# Side-chain replacements in an antibody Fv against a DUF371 protein

The target, a DUF371 domain-containing protein from a Candidatus Bathyarchaeota archaeon: MKHVYSFKAHGHENIRSKHQTTLMTTTDSELTPRGDCIIAVSASTGLQQLPLEIKEAAKKPETKITLTLFVEDYSFKTVGRGDSELTYSDPVDIVARKSTYTCGRTLMVDADKAATDIPETILEILQDPNTIIKIQLTYETQ

The starting Fv: VH: QVQLVQSGAEVKKPGASVKVSCKASGYTFTGSDMHWVRQAPGQGLEWMGYIAIKKGRTKYNEKFRGKATMTSDTSASTAYMELSSLRSDDTAVYYCARKNGPDLGLDYWGQGTTVTVSS VL: DIVMTQSPSTLSASVGDRVTITCKASQDIVDVLAWYQQKPGKAPKLLISDASKLESGVPSRFSGSGSGTEFTLTISSLQPDDFATYFCQQYWSMPRTFGQGTKLEIK

Backbone model:
């Protein structure tokens, strides 16, 4: 079974993408350089707004979860897994984690990449506030 | 009031080059991107690329890579597009158009510059 | 490239008619689509952004709808000023692409 969900977000001049263990989108439009896990702002959704069938898929530890970021003709992906403690309850943030920590904004655990892994060429595009960012979430369950 | 004023019509021979200007007024020039769109006679619209004015970063439609060069002069609030090695099928109207945010289409357009390439 | 296919290519209608122009994307573009109006010898004019957001100064008889791959532009009651060519454009993926246009003619 495979579910795909796409949403949009914006670039921001203060995107740094330096955080070594997380990668995050937010519906908030403001960002200071201190938010070094944030890779996209003004996202059209947080986790709470996602369809119920996607939330159910995320609760299965065997579900493979992929976040793919597209800007212009470049892409970047990070892959993790579901977990029974994922609630998808936060209406603002979406956080991919290399760790196994869960909270209401945790998209997936055991992610293979974080914000710091975004290539410089992509980061330059993300730093343009006129950039539209495409985020695709893919859920694969056997 | 936002305005984009383009340079006048050009007639060129094959192999020549042309540089079209687009002077902006009525807004913060560095806060927006400038797109270029062409329209061949009797044809639809074709997106050519853009320049992100603040940092000068360019992105081209692959069809026009090596053909078009987009630049800007922020002190003059002017964007430029140069076409090189002109051919007869480069004959078109060329528009500059502003993109002032990720959630907007191209909200203000120049009046267009007709480039005619004939032998 | 995402191909934008408009239908019909030409539409004949009378003042007062309700008309609908459709635009199909070859891939899911969410709602990241604009509509433009172009009159002969003039630059295009932005009507709608993000599938349904009416631009300031555009008459309320214009509306847009759709998401994913299918989108419509509707004019609820045609006025003489509305006879023009209409283009959709996706700005979701590179390269940005326009539909081929729909010419709306007086019947």
């Amino acid at each position: 079974m495979k579910h795909v969900y796409s949403f949009k977000a914006h670039g921001h001049e203060n995107i740094r993408s330096k955080h070594q263990t997380t990668l995050m989108t937010t519906t908030d439009s403001e960002l200071t350089p201190r938010g070094d896990c944030i890779i996209a702002v003004s996202a059209s959704t947080g986790l709470q707004q996602l369809p119920l069938e996607i939330k159910e898929a995320a609760k299965k530890p065997e579900t493979k979860i992929t976040l793919t970021l597209f800007v212009e003709d470049y892409s970047f992906k990070t892959v993790g897994r579901g977990d029974s403690e994922l609630t998808y309850s936060d209406p603002v943030d979406i956080v991919a984690r290399k760790s196994t920590y869960t909270c209401g904004r945790t998209l997936m655990v055991d992610a293979d990449k974080a914000a710091t892994d975004i290539p410089e060429t992509i980061l330059e595009i993300l730093q343009d506030p006129n950039t539209i960012i495409k985020i695709q979430l893919t859920y694969e369950t056997q | 009031q936002v305005q984009l004023v383009q340079s006048g019509a050009e007639v060129k021979k094959p192999g020549a080059s042309v540089k079209v200007s687009c002077k902006a007024s009525g807004y913060t020039f560095t806060g927006s991107d400038m797109h270029w769109v062409r329209q061949a006679p009797g044809q639809g619209l074709e997106w050519m690329g853009y320049i992100a004015i603040k940092k000068g970063r360019t992105k081209y439609n692959e069809k026009f890579r090596g053909k078009a060069t987009m630049t800007s002069d922020t002190s003059a609030s002017t964007a430029y597009m140069e076409l090189s090695s002109l051919r007869s099928d480069d004959t078109a109207v060329y528009y500059c158009a502003r993109k002032n945010g990720p959630d907007l289409g191209l909200d203000y357009w120049g009046q267009g510059t007709t480039v005619t390439v004939s032998s | 490239d995402i191909v934008m296919t408009q239908s019909p290519s030409t539409l004949s209608a009378s003042v007062g008619d309700r008309v609908t122009i459709t635009c199909k994307a070859s891939q899911d573009i969410v709602d990241v689509l604009a509509w433009y109006q172009q009159k002969p010898g003039k630059a295009p004019k932005l009507l709608i952004s993000d599938a349904s957001k009416l631009e300031s100064g555009v008459p309320s008889r214009f509306s847009g709808s759709g998401s994913g791959t299918e989108f419509t532009l509707t004019i609820s009651s045609l006025q003489p000023d509305d006879f023009a060519t209409y283009f959709c454009q996706q700005y979701w993926s590179m390269p940005r692409t326009f539909g081929q246009g729909t010419k709306l003619e007086i019947k």

The site comprised strand residues (S6, F7, K8, H10, Y74, I132, K134), helical residues (E124, I125, Q127) and loops carrying E13, E72, D73 and D128 to T131. Antibody residues are marked VH or VL and numbered sequentially along each chain; unmarked residues belong to the target. All structures were computed rather than measured, so every effect on binding is a prediction.

## CDR-H3 and the K8 strand

The first step, VH D103L, replaced an aspartate that formed a salt bridge with K8 and lay against H10, hydrogen bonding to it. The predicted effect was strongly negative, and the starting Fv remained the working design. The complex could not be modelled reliably, but leucine probably suited this polar patch poorly because its side chain cannot form hydrogen bonds.

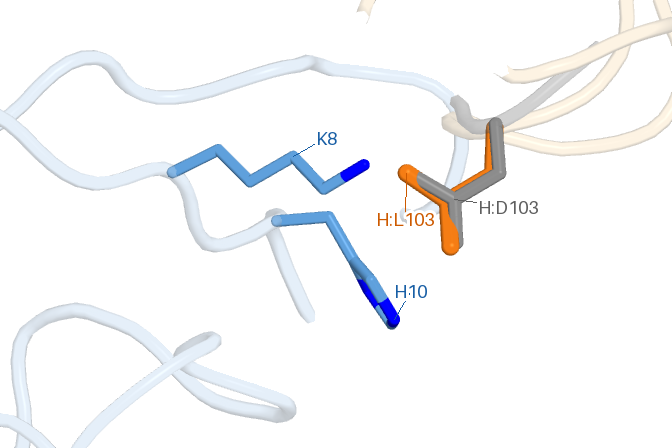
VH D103L, with the old side chain in gray, the new one in orange, and target K8 and H10 in blue. Here and below, any dashes link polar atoms that lie close in one sampled model; only those that persist from model to model count as bonds in the text.

## The E72 loop and the S6–F7 surface

The next step combined VH Y50N in CDR-H2 with VL M94D in CDR-L3. The tyrosine had hydrogen bonded to E72, and the methionine had rested against it. The variant was predicted to bind more weakly and was set aside. Neither new residue held a contact, and the salt bridges from VH K54 to E13 and VH D103 to K8 disappeared. The lost hydrogen bond or the added carboxylate near E72 and D73 could have been responsible.

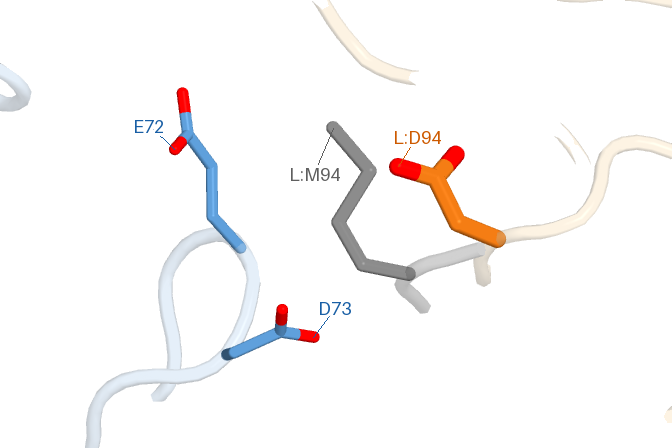
VL M94D beside target E72 and D73.

VL V30L, at a CDR-L1 valine that only grazed S6, was paired with VL M94A, which shortened the methionine lying on E72. The predicted effect was positive, and both replacements entered the working design. The leucine packed against S6 and F7, the alanine just reached E72 and D73, and VL R96 gained a salt bridge to E72. Fuller coverage of the strand or more room around E72 may have helped, but the two contributions could not be separated.

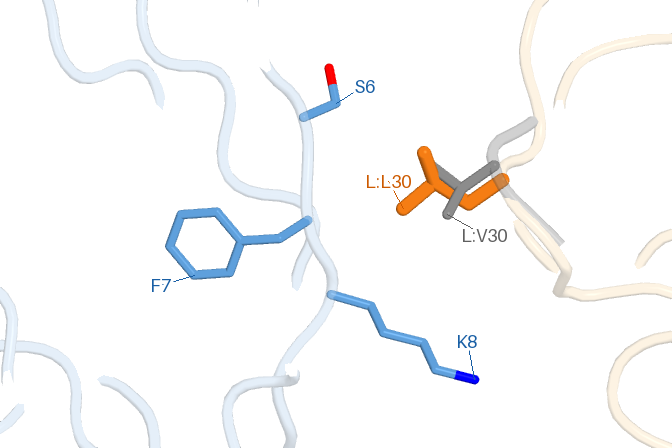
VL V30L with target S6, F7 and K8.

## The D128–N130 loop and nearby strands

VH D33Q altered a CDR-H1 aspartate that touched and hydrogen bonded to N130 while lying near D128. This variant was predicted to bind more tightly and became the working design. Glutamine stayed against N130 and hydrogen bonded to D128, so the neutral amide probably turned repulsion between two acids into a favorable contact.

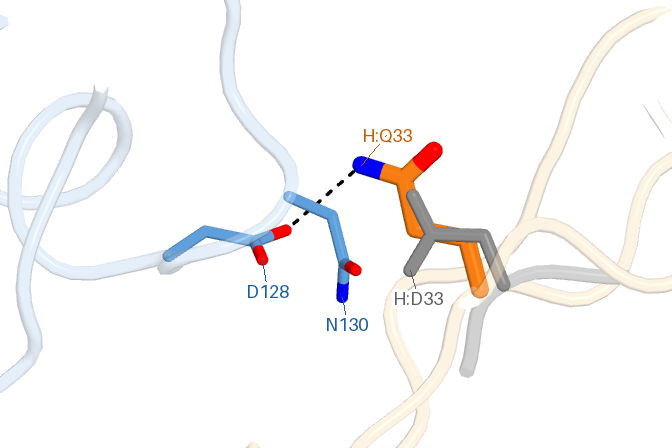
VH D33Q with target D128 and N130.

VL D31E and VL Y91D changed, respectively, a salt-bridge partner of K8 and a ring resting on I132. Predicted binding was about the same, and neither was kept. Glutamate preserved the bridge, whereas the new aspartate scarcely reached I132, suggesting that the ring's packing was dispensable.

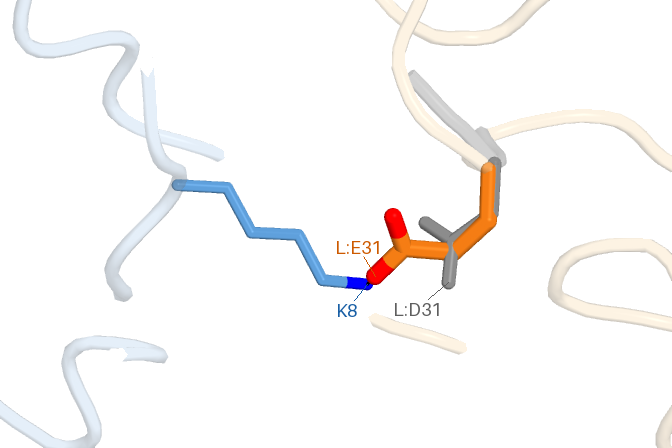
VL D31E near target K8.

In CDR-H1, VH G31A and VH S32R replaced a glycine whose backbone hydrogen bonded to N130 and a serine that brushed the same residue. The predicted effect was negative, and the pair was dropped. The backbone bond survived, arginine made only marginal contact with N130, and VL V32 gained packing on I132. These contacts did not explain the decline.

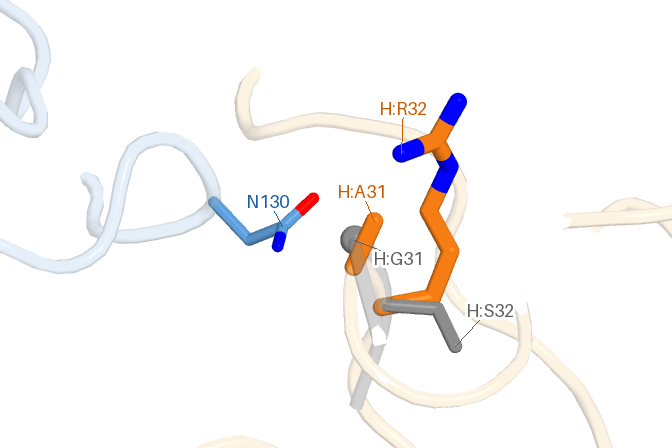
VH G31A and VH S32R beside target N130.

VH K55T in CDR-H2 and VH N100Y in CDR-H3 exchanged residues that lightly touched Q127 and N130, respectively. The predicted effect was neutral, so the working design stood. Threonine had no stable partner and tyrosine still only skimmed N130, although VL L30 gained contact with K8. Both replaced positions appeared peripheral.

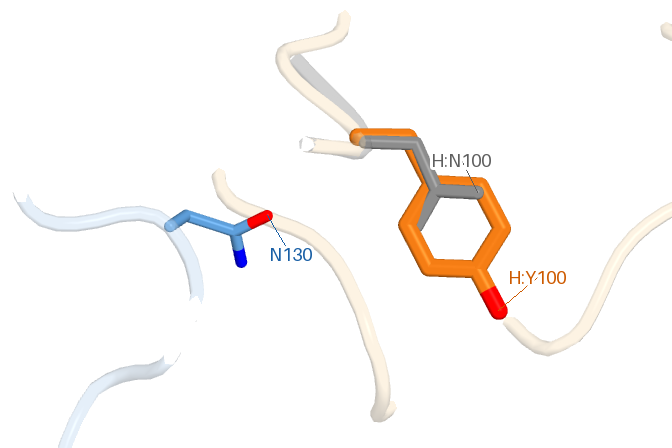
VH N100Y near target N130.

## CDR-L3 between E72 and K134

VL R96H replaced the arginine that formed a salt bridge with E72. The variant was predicted to bind about as tightly and was not retained. Histidine hydrogen bonded to E72, while VL A94 gained packing and a backbone hydrogen bond there, which may have offset the lost ion pair.

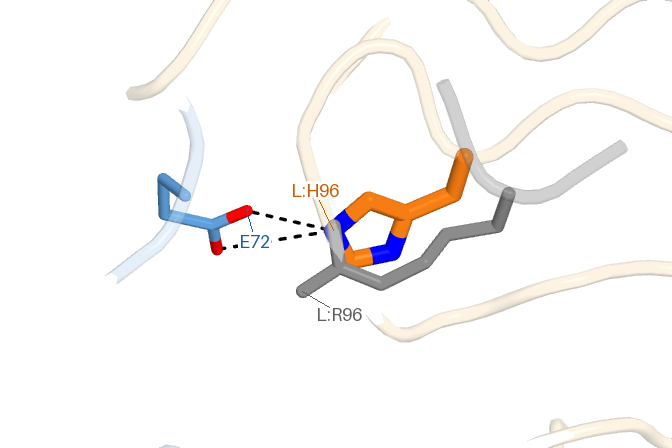
VL R96H beside target E72.

VL S93D changed a serine in glancing contact with K134. Predicted binding hardly moved, and serine stayed. The aspartate formed a salt bridge to K134, and VL L30 again reached K8. The cost of stripping water from the charges may have cancelled their attraction.

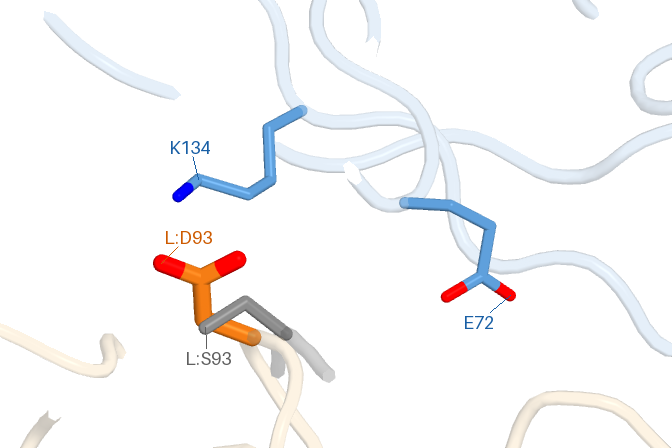
VL S93D with target E72 and K134.

## The H10–I132 patch and its K134 edge

VH P102N and VH D103S altered the tip of CDR-H3, where proline lay against H10, N130 and I132 and aspartate engaged K8 and H10. The double variant was predicted to bind more weakly and was discarded. Neither new residue kept hold of the target, and VL W92 lost I132, although VH R57 gained a salt bridge to E72 and VH K99 a hydrogen bond to the N130 backbone. Losing the proline's packing and rigidity, the bond to H10, or both probably loosened the tip.

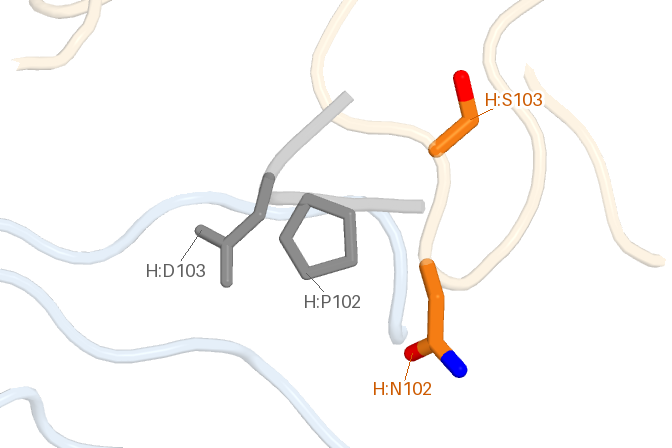
VH P102N and VH D103S, with the old binder laid onto the new pose and no target residue close enough to draw.

VL W92L replaced a CDR-L3 tryptophan that spanned K8, I132 and K134. The predicted effect was positive, and the replacement was carried forward. Leucine touched only K134, but VL D28 gained a salt bridge and a backbone hydrogen bond to that lysine, and VL L30 recovered the S6 contact it had lost with VH D33Q. The smaller side chain probably let CDR-L1 settle against the strands.

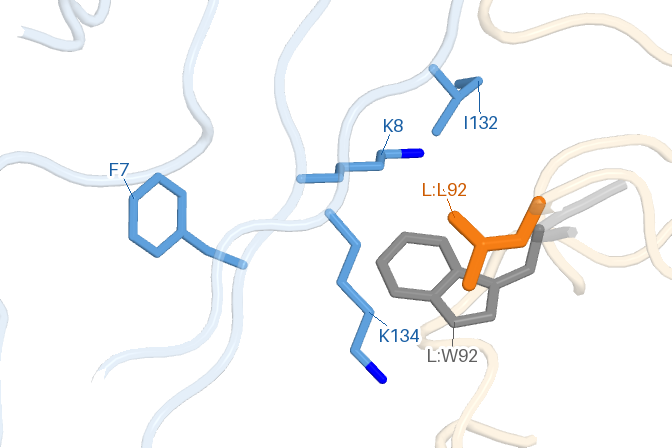
VL W92L among target F7, K8, I132 and K134.

## The VH loops facing N130, E13 and H10

VH G101A added a methyl group to a glycine whose backbone hydrogen bonded to N130. The predicted effect was neutral, and glycine was retained. The bond persisted, as might be expected of a main-chain contact.

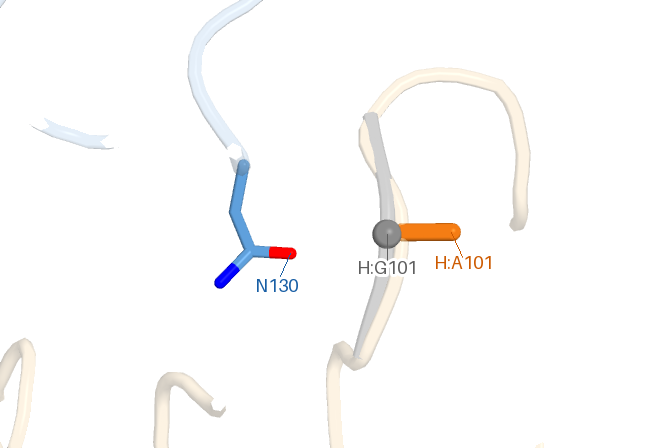
VH G101A beside target N130.

VH G101Q then changed the same glycine, together with VH K99N at a lysine that barely reached N130. Predicted binding was again similar, and neither was adopted. Both positions kept their contacts, although VL S93 lost its packing on E72 and VL A94 its backbone bond there. VH position 101 apparently had room for a longer side chain.

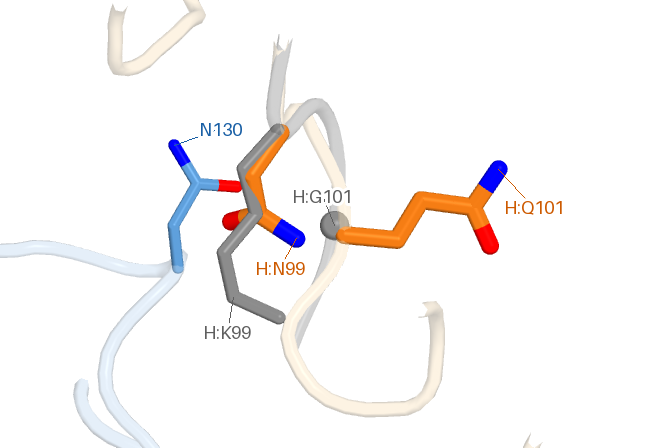
VH G101Q and VH K99N near target N130.

VH K54Y replaced the CDR-H2 lysine paired with E13. The variant was predicted to bind about as well, leaving the working design unchanged. Tyrosine found no lasting contact, which suggested that the salt bridge had contributed little.

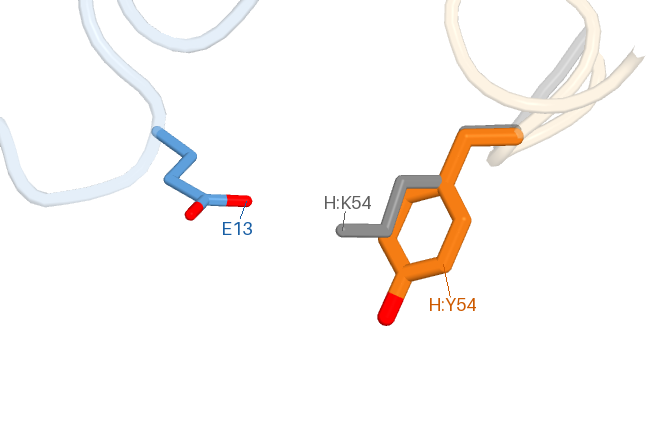
VH K54Y with target E13.

VH N100D placed a charge where asparagine had skimmed N130. There was no clear predicted effect, and asparagine stayed. Aspartate engaged N130 as little as tyrosine had, consistent with a position at the margin of the interface.

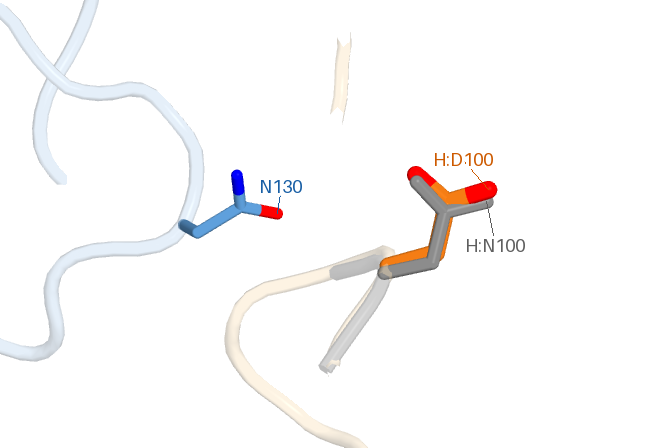
VH N100D near target N130.

VH D103N substituted an amide for the carboxylate that bridged to K8 and hydrogen bonded to H10. Predicted binding was essentially unchanged, and the replacement was not kept. Asparagine retained only the hydrogen bond to H10. Since neither the leucine nor the serine variant had shown that bond, it probably mattered more than the charge.

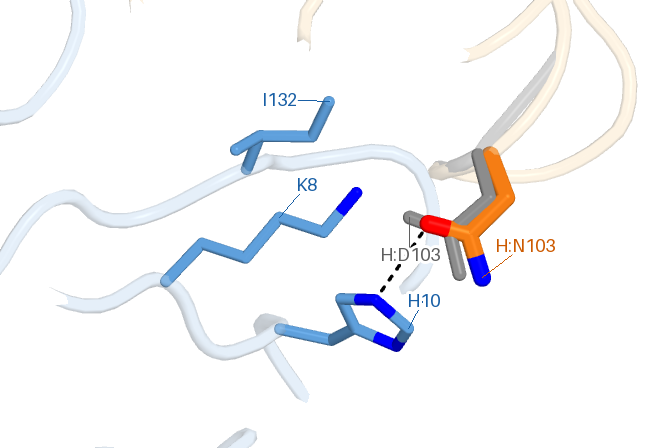
VH D103N with target K8, H10 and I132.

## CDR-L3 beside E72

VL S93F put an aromatic ring in place of a serine that by then rested on E72. The predicted effect was neutral, and serine remained. Phenylalanine reached F70, while VL A94 packed against D73 and exchanged its earlier hydrogen bond to E72 for one between the two backbones. The contacts seemed to have been traded without net benefit.

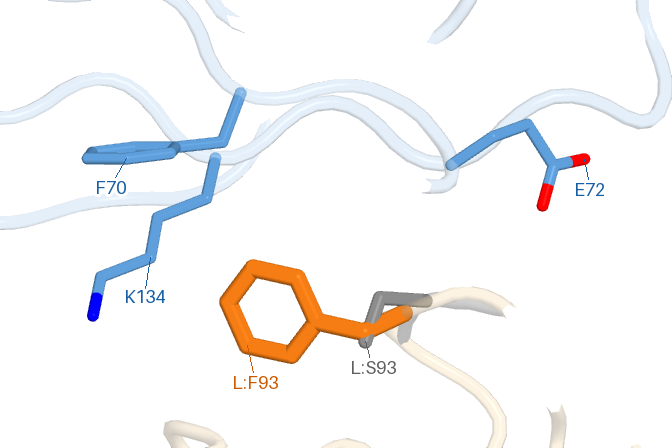
VL S93F with target F70, E72 and K134.

## The whole interface

The best design carried VH D33Q, VL V30L, VL W92L and VL M94A, and was predicted to bind far more tightly than the starting Fv.

Its sequence: VH: QVQLVQSGAEVKKPGASVKVSCKASGYTFTGSQMHWVRQAPGQGLEWMGYIAIKKGRTKYNEKFRGKATMTSDTSASTAYMELSSLRSDDTAVYYCARKNGPDLGLDYWGQGTTVTVSS VL: DIVMTQSPSTLSASVGDRVTITCKASQDILDVLAWYQQKPGKAPKLLISDASKLESGVPSRFSGSGSGTEFTLTISSLQPDDFATYFCQQYLSAPRTFGQGTKLEIK

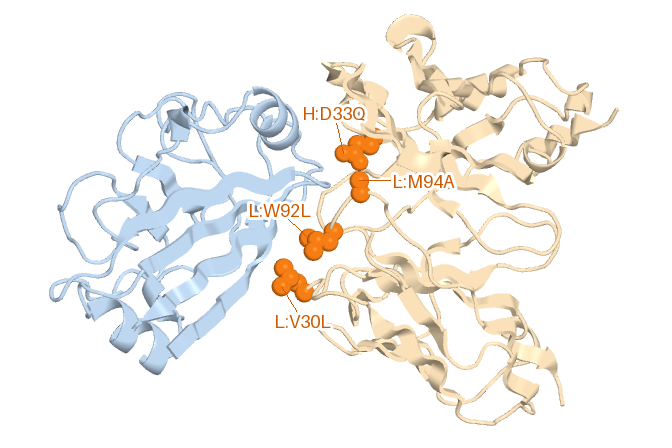
The final complex, with the target in pale blue, the binder in pale orange, and side chains that differ from the start as orange spheres.

In VH, the predictions favored a neutral hydrogen-bonding side chain at position 33, facing D128, and aspartate or asparagine at 103, facing H10. They also supported keeping VH P102 and VH Y50, although neither was changed alone. In VL, they favored leucine over tryptophan at 92, beside K134, and leucine at 30 on the S6–K8 strand combined with alanine at 94. Either arginine or histidine at VL position 96 served as a polar partner for E72.

The changes to avoid were leucine at VH position 103, an acid beside D128, and the pairs VH Y50N with VL M94D, VH G31A with VH S32R, and VH P102N with VH D103S. Adding or removing a single salt bridge often made little predicted difference, so the modelled target appeared to reward steric fit and well-placed hydrogen bonds more than extra charge.